User: The target is the serine-protein kinase RsbW from Cyanophyceae. The site spans several strands, a helical stretch and nearby loops, and the binder is an antibody Fv.

Target: MSQTIFLQVTTSLSDLVPVLNWFEQLPHTSVPNADWLRCKTALAEVFTNSVRHAHRDMPSETPISLEANLTDSSIEIKVFDFGAGFDLSEKLSKLDEVDVMALGGRGLDLISQMVDVFTYDKTSDGRNCMKIVRYYVPIS

Starting Fv: VH: QVQLVQSGAEVKKPGASVKVSCKASGYTFTSFAMHWVRQAPGQGLEWMGYILPSIGHTKYNEKFRGKATMTSDTSASTAYMELSSLRSDDTAVYYCARDTGPDMALGYWGQGTTVTVSS VL: DIVMTQSPSTLSASVGDRVTITCKASQDIYDMLAWYQQKPGKAPKLLISDASSLQSGVPSRFSGSGSGTEFTLTISSLQPDDFATYFCQQYFSIYKTFGQGTKLEIK

Folding the sequences together gives this model.
């Protein structure tokens, strides 16, 4: 059983609270607390990255779109932005460089440690999609 | 499958208020934003704003801020839009519409509610 | 506000004609454009999203193209059921706007 939920917000850190409240609506009683908290933390870092880095030269009304899906064994989050994009694998391989950490690499490193799947790809509609997935073993 | 059924036509005097309802079925009401769109007689479409029912988050077209108030009742799967201090130029058909999810294109529409403001 | 300008405002055509309606955005909206069909007394119907993605159940004679600031809706062989008003809409901004509409009339 799964249901995808959708949200569109502005390029503003003030929208982080709506984003986290929206994510909390998923019926996560069977998700271990540690897994849930890691997904919430990863979501906050992904959203912040879209605002601070991907959209830093864009108007605040530029949308950030989000999708979340909870299954019996996985939590999947997608965050769509309009940034120029970057090679995530390459950026993660260079995290010991001061410039990369200063340009948001610390947040990306945090995400990479919290989730099982972490990708960043262009979509057919010209946006970029940051996808994170965490697998979990349901309780009860 | 997805259905949006709106409340019936209203005739009001200037200065009154009106509350239009939109009952949703065929999907999980809290998973999608509900939008409101106005169409004055013989005119085009104007987006008024949306509400995300799960958390009550709203965004308004600035033209309608202070005029329109969007709310929802998740237990009834119903969205509401209230217009205050009605004027004759508030005469229009008001639609509720649900987006398609992956983007904010309006894939599902209610039948419309005609609000007529006349003295 | 992103202004969406449609042309022509009214278009007369015959069954079987190929027709093109254009929509111009006042700024780059990428592919974030939808097309709607509306018949008198009815709610609009979504035809196309993402500039070119045909919605389920919409006949293949409808197609959309364009990106950035200029977009077109094309009906390759006009049918009697296609006489209606057509609207474009941008959803790049959180604050959505529609074009003023194009009324497609029978010649």
């Amino acid at each position: 059983m799964s249901q995808t939920i959708f949200l569109q917000v502005t390029t503003s850190l003030s929208d982080l609270v709506p984003v986290l409240n929206w994510f909390e609506q998923l019926p996560h009683t069977s998700v271990p607390n540690a897994d849930w908290l890691r997904c919430k933390t990863a979501l906050a870092e992904v959203f912040t990255n879209s605002v601070r880095h991907a959209h830093r030269d864009m108007p605040s009304e530029t949308p950030i779109s989000l999708e979340a899906n909870l299954t019996d064994s996985s939590i999947e989050i997608k965050v769509f932005d309009f940034g120029a994009g970057f090679d995530l694998s390459e950026k993660l391989s260079k995290l010991d460089e001061v410039d990369v950490m200063a340009l948001g690499g610390r947040g990306l490193d945090l995400i990479s440690q919290m989730v099982d799947v972490f990708t960043y790809d262009k979509t057919s509609d010209g946006r970029n999609c940051m996808k994170i997935v965490r697998y979990y073993v349901p309780i009860s | 499958q997805v259905q949006l059924v709106q409340s019936g036509a209203e005739v009001k005097k200037p200065g009154a208020s009106v509350k239009v309802s939109c009952k949703a079925s065929g999907y999980t009401f809290t998973s999608f934003a509900m939008h409101w769109v106005r169409q004055a007689p013989g005119q085009g479409l104007e987006w008024m704003g949306y509400i995300l029912p799960s958390i009550g988050h709203t965004k308004y077209n600035e033209k309608f801020r202070g005029k329109a108030t969007m709310t929802s009742d998740t237990s009834a799967s119903t969205a509401y839009m209230e217009l205050s201090s009605l004027r004759s130029d508030d005469t229009a058909v008001y639609y509720c519409a649900r987006d398609t999810g992956p983007d904010m294109a309006l894939g599902y529409w209610g039948q419309g509610t005609t609000v007529t403001v006349s003295s | 506000d992103i202004v969406m300008t449609q042309s022509p405002s009214t278009l007369s055509a015959s069954v079987g004609d190929r027709v093109t309606i254009t929509c111009k955005a006042s700024q780059d909206i990428y592919d974030m454009l939808a097309w709607y069909q509306q018949k008198p007394g009815k709610a609009p119907k979504l035809l196309i999203s993402d500039a070119s993605s045909l919605q389920s159940g919409v006949p293949s004679r409808f197609s959309g193209s364009g990106s950035g600031t200029e977009f077109t809706l094309t009906i390759s062989s006009l049918q009697p059921d296609d006489f209606a008003t057509y609207f474009c809409q941008q959803y790049f901004s959180i604050y959505k706007t529609f074009g003023q509409g194009t009324k497609l009339e029978i010649k």

How does the Fv sit there?

Advisor: VH covers the target's strand around Phe6 and the helix bearing Pro18 and Trp22, while VL reaches Glu61 and Phe82. All structures and binding changes here come from computational prediction, not measurement. Numbering is sequential along each chain, and residues without a VH or VL label are the target's. Each mutant is compared with the template, the best design so far.

User: VL Ile94 touches Gln8, Val9 and Thr10 and shares a backbone hydrogen bond with Glu61. Would you expect isoleucine 94 to valine to loosen the hold?

Advisor: No, the predicted hold is about the same. Valine touches Thr10 and Pro63 and keeps the backbone bond, so the extra methyl seems dispensable.

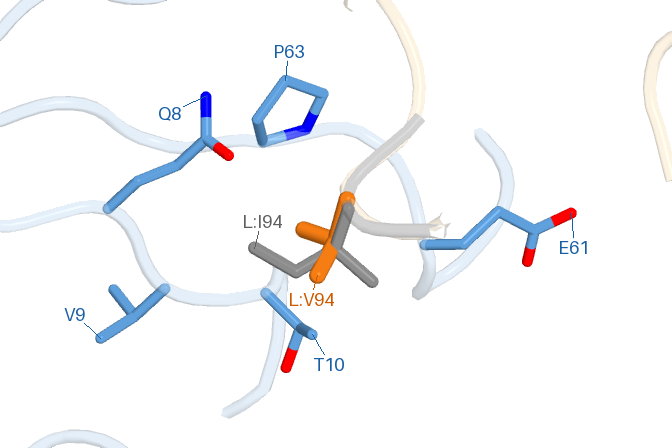
VL isoleucine 94 to valine near Thr10, Glu61 and Pro63, with the old side chain gray, the new orange and target residues blue. Here and below, any dashes link polar atoms that lie close in one sampled model; a bond that most other predictions lack is treated as absent in the text.

User: VL Asp31 grazes Ser124 and Asp125. Up, down or flat for aspartate 31 to tyrosine?

Advisor: Flat, as modelled. The ring rests against Asp125, while VH Lys59 loses its salt bridge to Asp15.

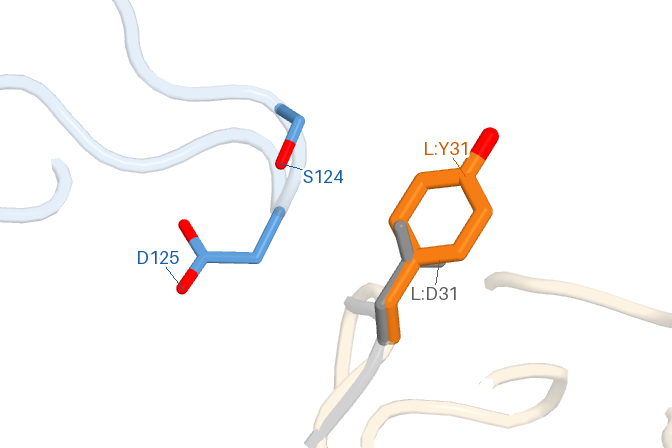
VL aspartate 31 to tyrosine, beside Ser124 and Asp125.

User: VH Gly101 just brushes Phe6. What is the expected outcome of glycine 101 to methionine?

Advisor: Likely much impaired. No reliable pose emerges, so contacts cannot explain it, though room may be short here.

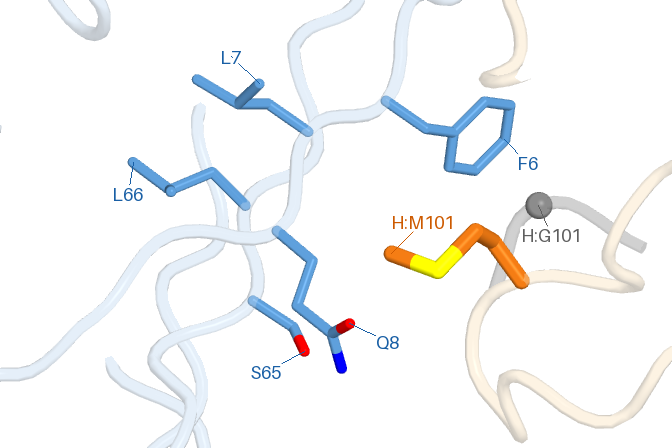
VH glycine 101 to methionine, near Phe6, Gln8 and Ser65.

User: At that same spot by Phe6, how would you summarise VH glycine 101 to leucine?

Advisor: Sharply reduced predicted binding, again with an uncertain pose. The loop may need glycine's small size or backbone freedom.

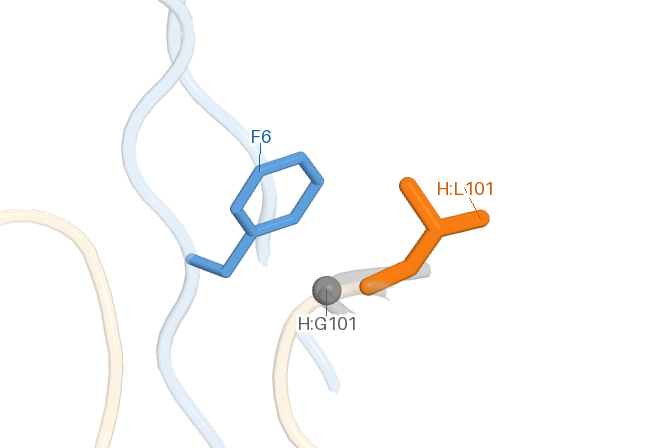
VH glycine 101 to leucine, overlaid on the template's pose beside Phe6.

User: VH Phe32 lies against Phe6, and VH Met104 against Gln8. Does pairing phenylalanine 32 to histidine with methionine 104 to tyrosine make the Fv stick better?

Advisor: No, computed binding is far worse. The Fv cannot be placed with confidence, and neither mutation can be blamed alone.

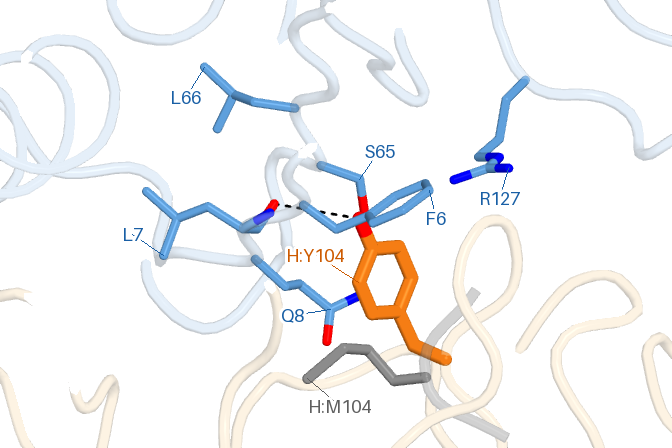
VH methionine 104 to tyrosine, near Phe6, Gln8 and Arg127.

User: VH His57 touches Pro18. If the template acquires histidine 57 to tyrosine, which way does binding move?

Advisor: Strongly upward, the prediction says, and this becomes the template. Tyrosine contacts Val9, Asp15 and Pro18 and hydrogen-bonds to Asp15. Its longer reach probably outweighs losing the VH Lys59 salt bridge to Asp15 and the VL Phe92 contact with Thr62.

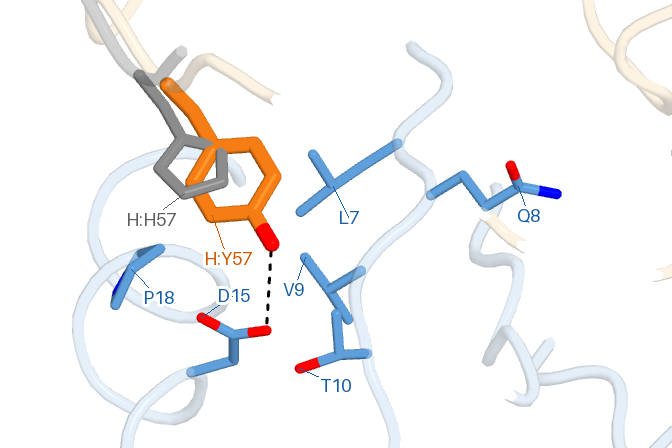
VH histidine 57 to tyrosine, among Val9, Asp15 and Pro18.

User: VH Asp103 has no consistent target contact. Would aspartate 103 to asparagine loosen the hold?

Advisor: No, it tightens the predicted hold and is carried forward. Asparagine makes no lasting contact either, and VH Ser31 loses a hydrogen bond to Thr4's backbone, so contacts do not explain the gain. Removing a negative charge near a fairly acidic site might help.

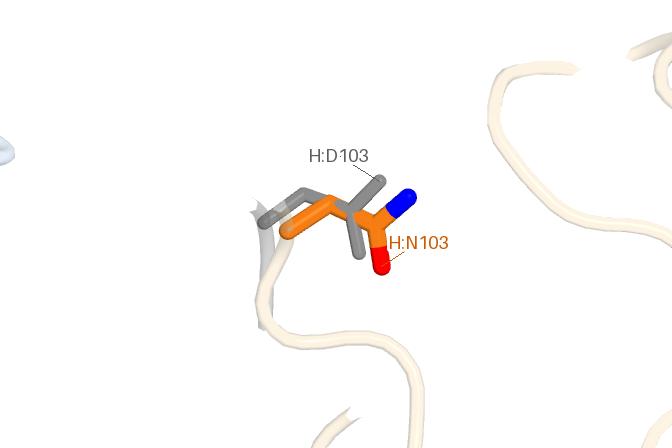
VH aspartate 103 to asparagine, with no target residue close enough to show.

User: VH Pro102 sits on Phe6, and VL Phe92 on Phe82. Up, down or flat for VH proline 102 to tyrosine plus VL phenylalanine 92 to leucine?

Advisor: Far down, by prediction. Leucine still meets Phe82, but tyrosine lies against Phe80 instead of Phe6. Losing proline's rigidity and fit could be responsible, though the pair leaves that open.

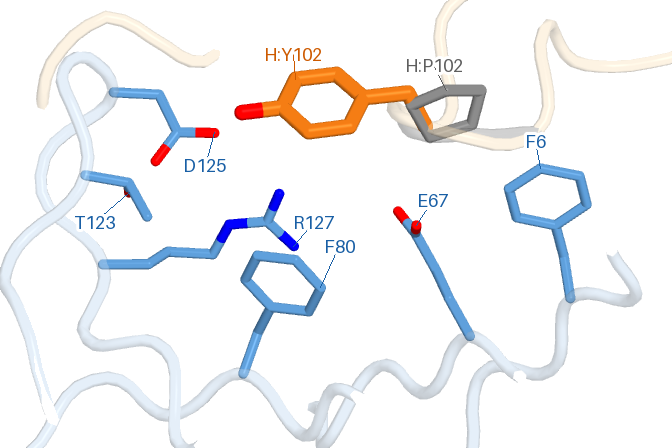
VH proline 102 to tyrosine, near Phe6, Glu67 and Phe80.

User: VH Leu52 contacts Leu7 and Trp22, while VH Gly101 skims Phe6. What is the consequence of leucine 52 to phenylalanine with glycine 101 to arginine?

Advisor: Greatly reduced modelled binding. Phenylalanine meets Phe6, Leu7 and Gln8, and arginine finds no stable partner. Among other shifts, VH Ser54 loses its bond to Gln25 and VH Met104 leaves Gln8. The drop fits the earlier glycine replacements, although phenylalanine may contribute.

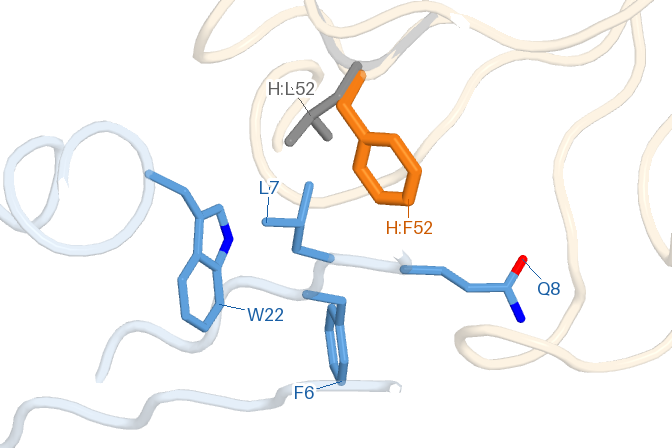
VH leucine 52 to phenylalanine, near Phe6, Leu7, Gln8 and Trp22.

User: In the template, VH Met104 rests on Gln8. Does methionine 104 to aspartate make the Fv stick better?

Advisor: No, predicted binding worsens. The Fv adopts a different pose, where aspartate forms a salt bridge with Arg38. A short, charged group probably cannot replace methionine's flexible packing.

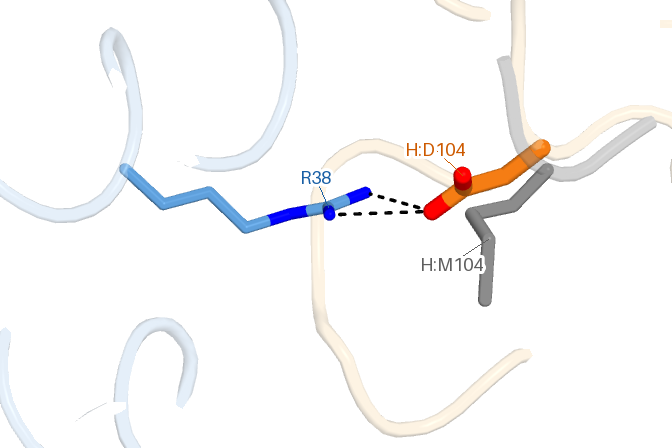
VH methionine 104 to aspartate beside Arg38, with the template overlaid on the new pose.

User: VH Ser54 hydrogen-bonds to Gln25, and VH Gly101 lightly touches Phe6. Where would serine 54 to histidine plus glycine 101 to lysine move binding?

Advisor: Steeply downward, most likely. There is no trustworthy pose to inspect, but once more a failing mutant lacks that glycine.

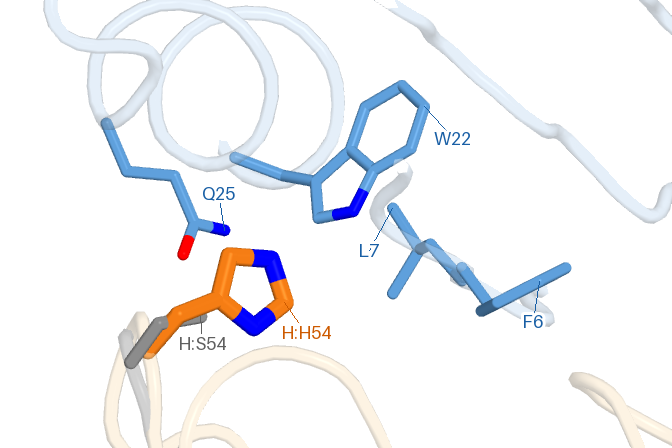
VH serine 54 to histidine, overlaid on the template's pose near Trp22 and Gln25.

User: VH Tyr57 touches Val9 and Pro18 and bonds to Asp15. Would tyrosine 57 to phenylalanine loosen the hold?

Advisor: Yes, the computed hold loosens. The ring contacts Leu7, Val9 and Pro18 but cannot hydrogen-bond to Asp15, which suggests that tyrosine's hydroxyl matters.

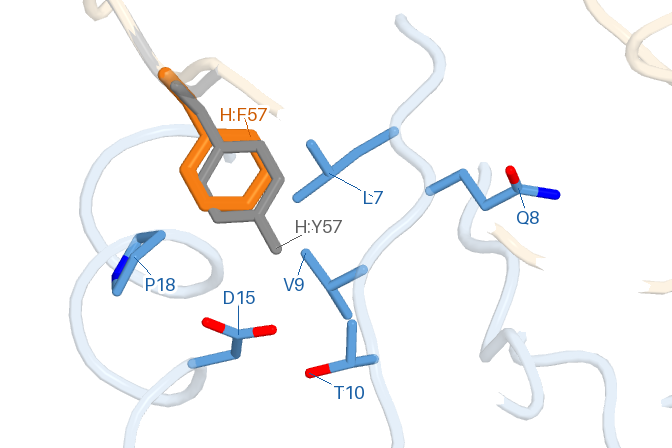
VH tyrosine 57 to phenylalanine, near Leu7, Val9, Asp15 and Pro18.

User: Back to VH Ser54 and its bond to Gln25: up, down or flat for serine 54 to methionine?

Advisor: Flat in the prediction, so the template stays. Methionine lies along Ile5 and Gln25, while VH Leu52 leaves Trp22. New packing may offset the lost interactions.

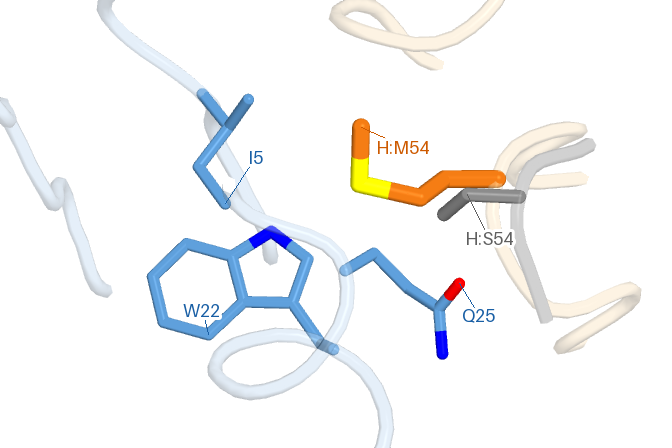
VH serine 54 to methionine, near Ile5, Trp22 and Gln25.

User: VL Phe92 leans on Phe82. What do you expect from phenylalanine 92 to valine?

Advisor: Binding likely comparable to the template's. Valine still reaches Phe82, so a ring seems unnecessary. VL Ile94 loses its Val9 contact and backbone bond to Glu61 at no evident cost.

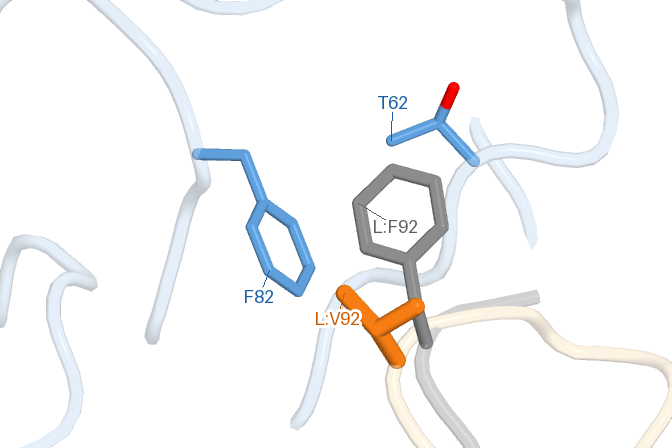
VL phenylalanine 92 to valine, beside Thr62 and Phe82.

User: VH Leu52 touches Leu7 and Trp22, and VL Asp31 hardly reaches Ser124 and Asp125. Can you summarise VH leucine 52 to asparagine with VL aspartate 31 to methionine?

Advisor: Enhanced predicted binding, and both join the template. Asparagine keeps the Leu7 contact and hydrogen-bonds to Phe6's backbone, while methionine rests on Asp125. VL Phe92 regains Thr62, and VH Ser54 loses its Gln25 bond. Satisfying a backbone polar group or removing an acid near Asp125 could each help, but neither is tested alone.

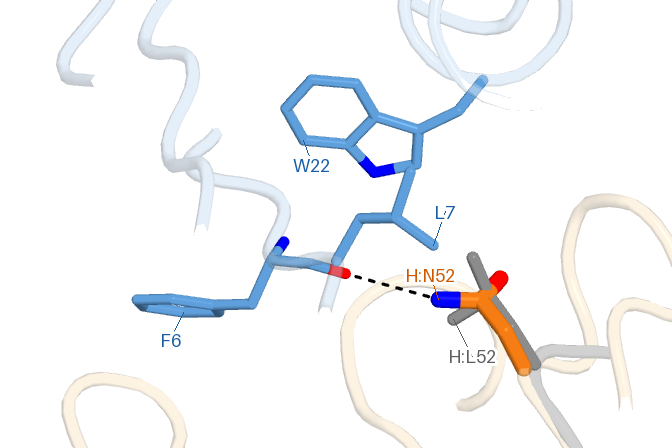
VH leucine 52 to asparagine, near Phe6, Leu7 and Trp22.

User: VH Ser31 now bonds to the backbones of Thr4 and Phe6 and touches Ile5. VL Ile94 contacts Gln8, Val9, Thr10, Glu61 and Pro63. Does VH serine 31 to tyrosine plus VL isoleucine 94 to histidine improve sticking?

Advisor: No, modelled binding is worse. Tyrosine adds Gln3 and Gln25 contacts but drops the Thr4 bond. Histidine stays with Glu61 and Pro63 but leaves Gln8 through Thr10. Either could weaken the grip on that strand, despite a new salt bridge from VH Lys59 to Glu61.

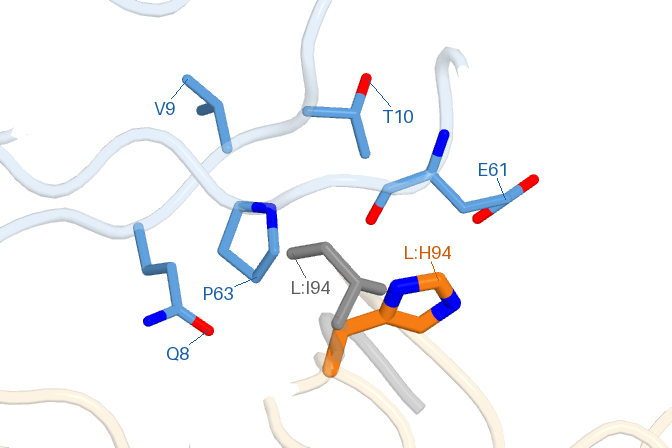
VL isoleucine 94 to histidine, near Gln8, Thr10, Glu61 and Pro63.

User: VL Tyr30 lies against Phe82. With tyrosine 30 to glutamate, where would binding move?

Advisor: Probably nowhere; the prediction stays flat. Glutamate only grazes Phe82 and Gly126, VL Asp50 settles against Asp125, and VL Phe92 leaves Thr62. This ring also seems optional.

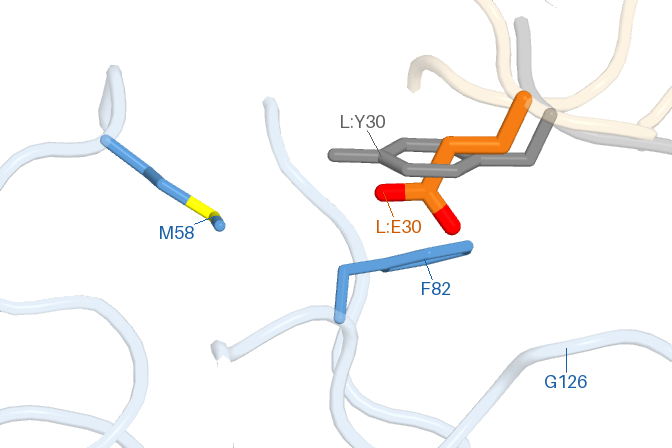
VL tyrosine 30 to glutamate, near Met58, Phe82 and Gly126.

User: Which design comes out best overall?

Advisor: The one combining VH histidine 57 to tyrosine, VH aspartate 103 to asparagine, VH leucine 52 to asparagine and VL aspartate 31 to methionine. It is predicted to bind far better than the start, with a confidently modelled interface.

Its sequence: VH: QVQLVQSGAEVKKPGASVKVSCKASGYTFTSFAMHWVRQAPGQGLEWMGYINPSIGYTKYNEKFRGKATMTSDTSASTAYMELSSLRSDDTAVYYCARDTGPNMALGYWGQGTTVTVSS VL: DIVMTQSPSTLSASVGDRVTITCKASQDIYMMLAWYQQKPGKAPKLLISDASSLQSGVPSRFSGSGSGTEFTLTISSLQPDDFATYFCQQYFSIYKTFGQGTKLEIK

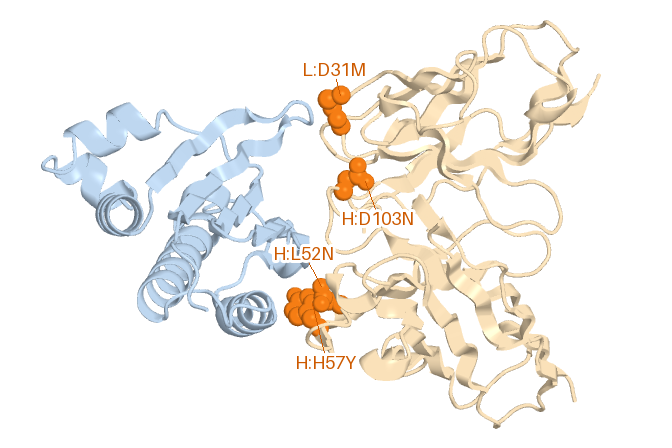
The whole final complex, with the target pale blue, the Fv pale orange and side chains that differ from the start as orange spheres.

User: What does this target want from a binder?

Advisor: The predictions favor a close fit along the strand from Thr4 to Thr10. VH Ser31, VH Tyr50 and VH Asn52 hydrogen-bond to its backbone, while VH Phe32, VH Pro102, VH Met104 and an aliphatic residue at VL 94 supply nonpolar packing. At the helix, they favor tyrosine at VH 57, with its ring on Pro18 and its hydroxyl reaching Asp15.

They also prefer neutral asparagine to aspartate at VH 103, and support VH Asn52 and VL Met31 as a pair. VH 54, VL 30 and VL 92 tolerate some variation. They argue against aspartate at VH 104 and, most consistently, against large side chains in place of VH Gly101.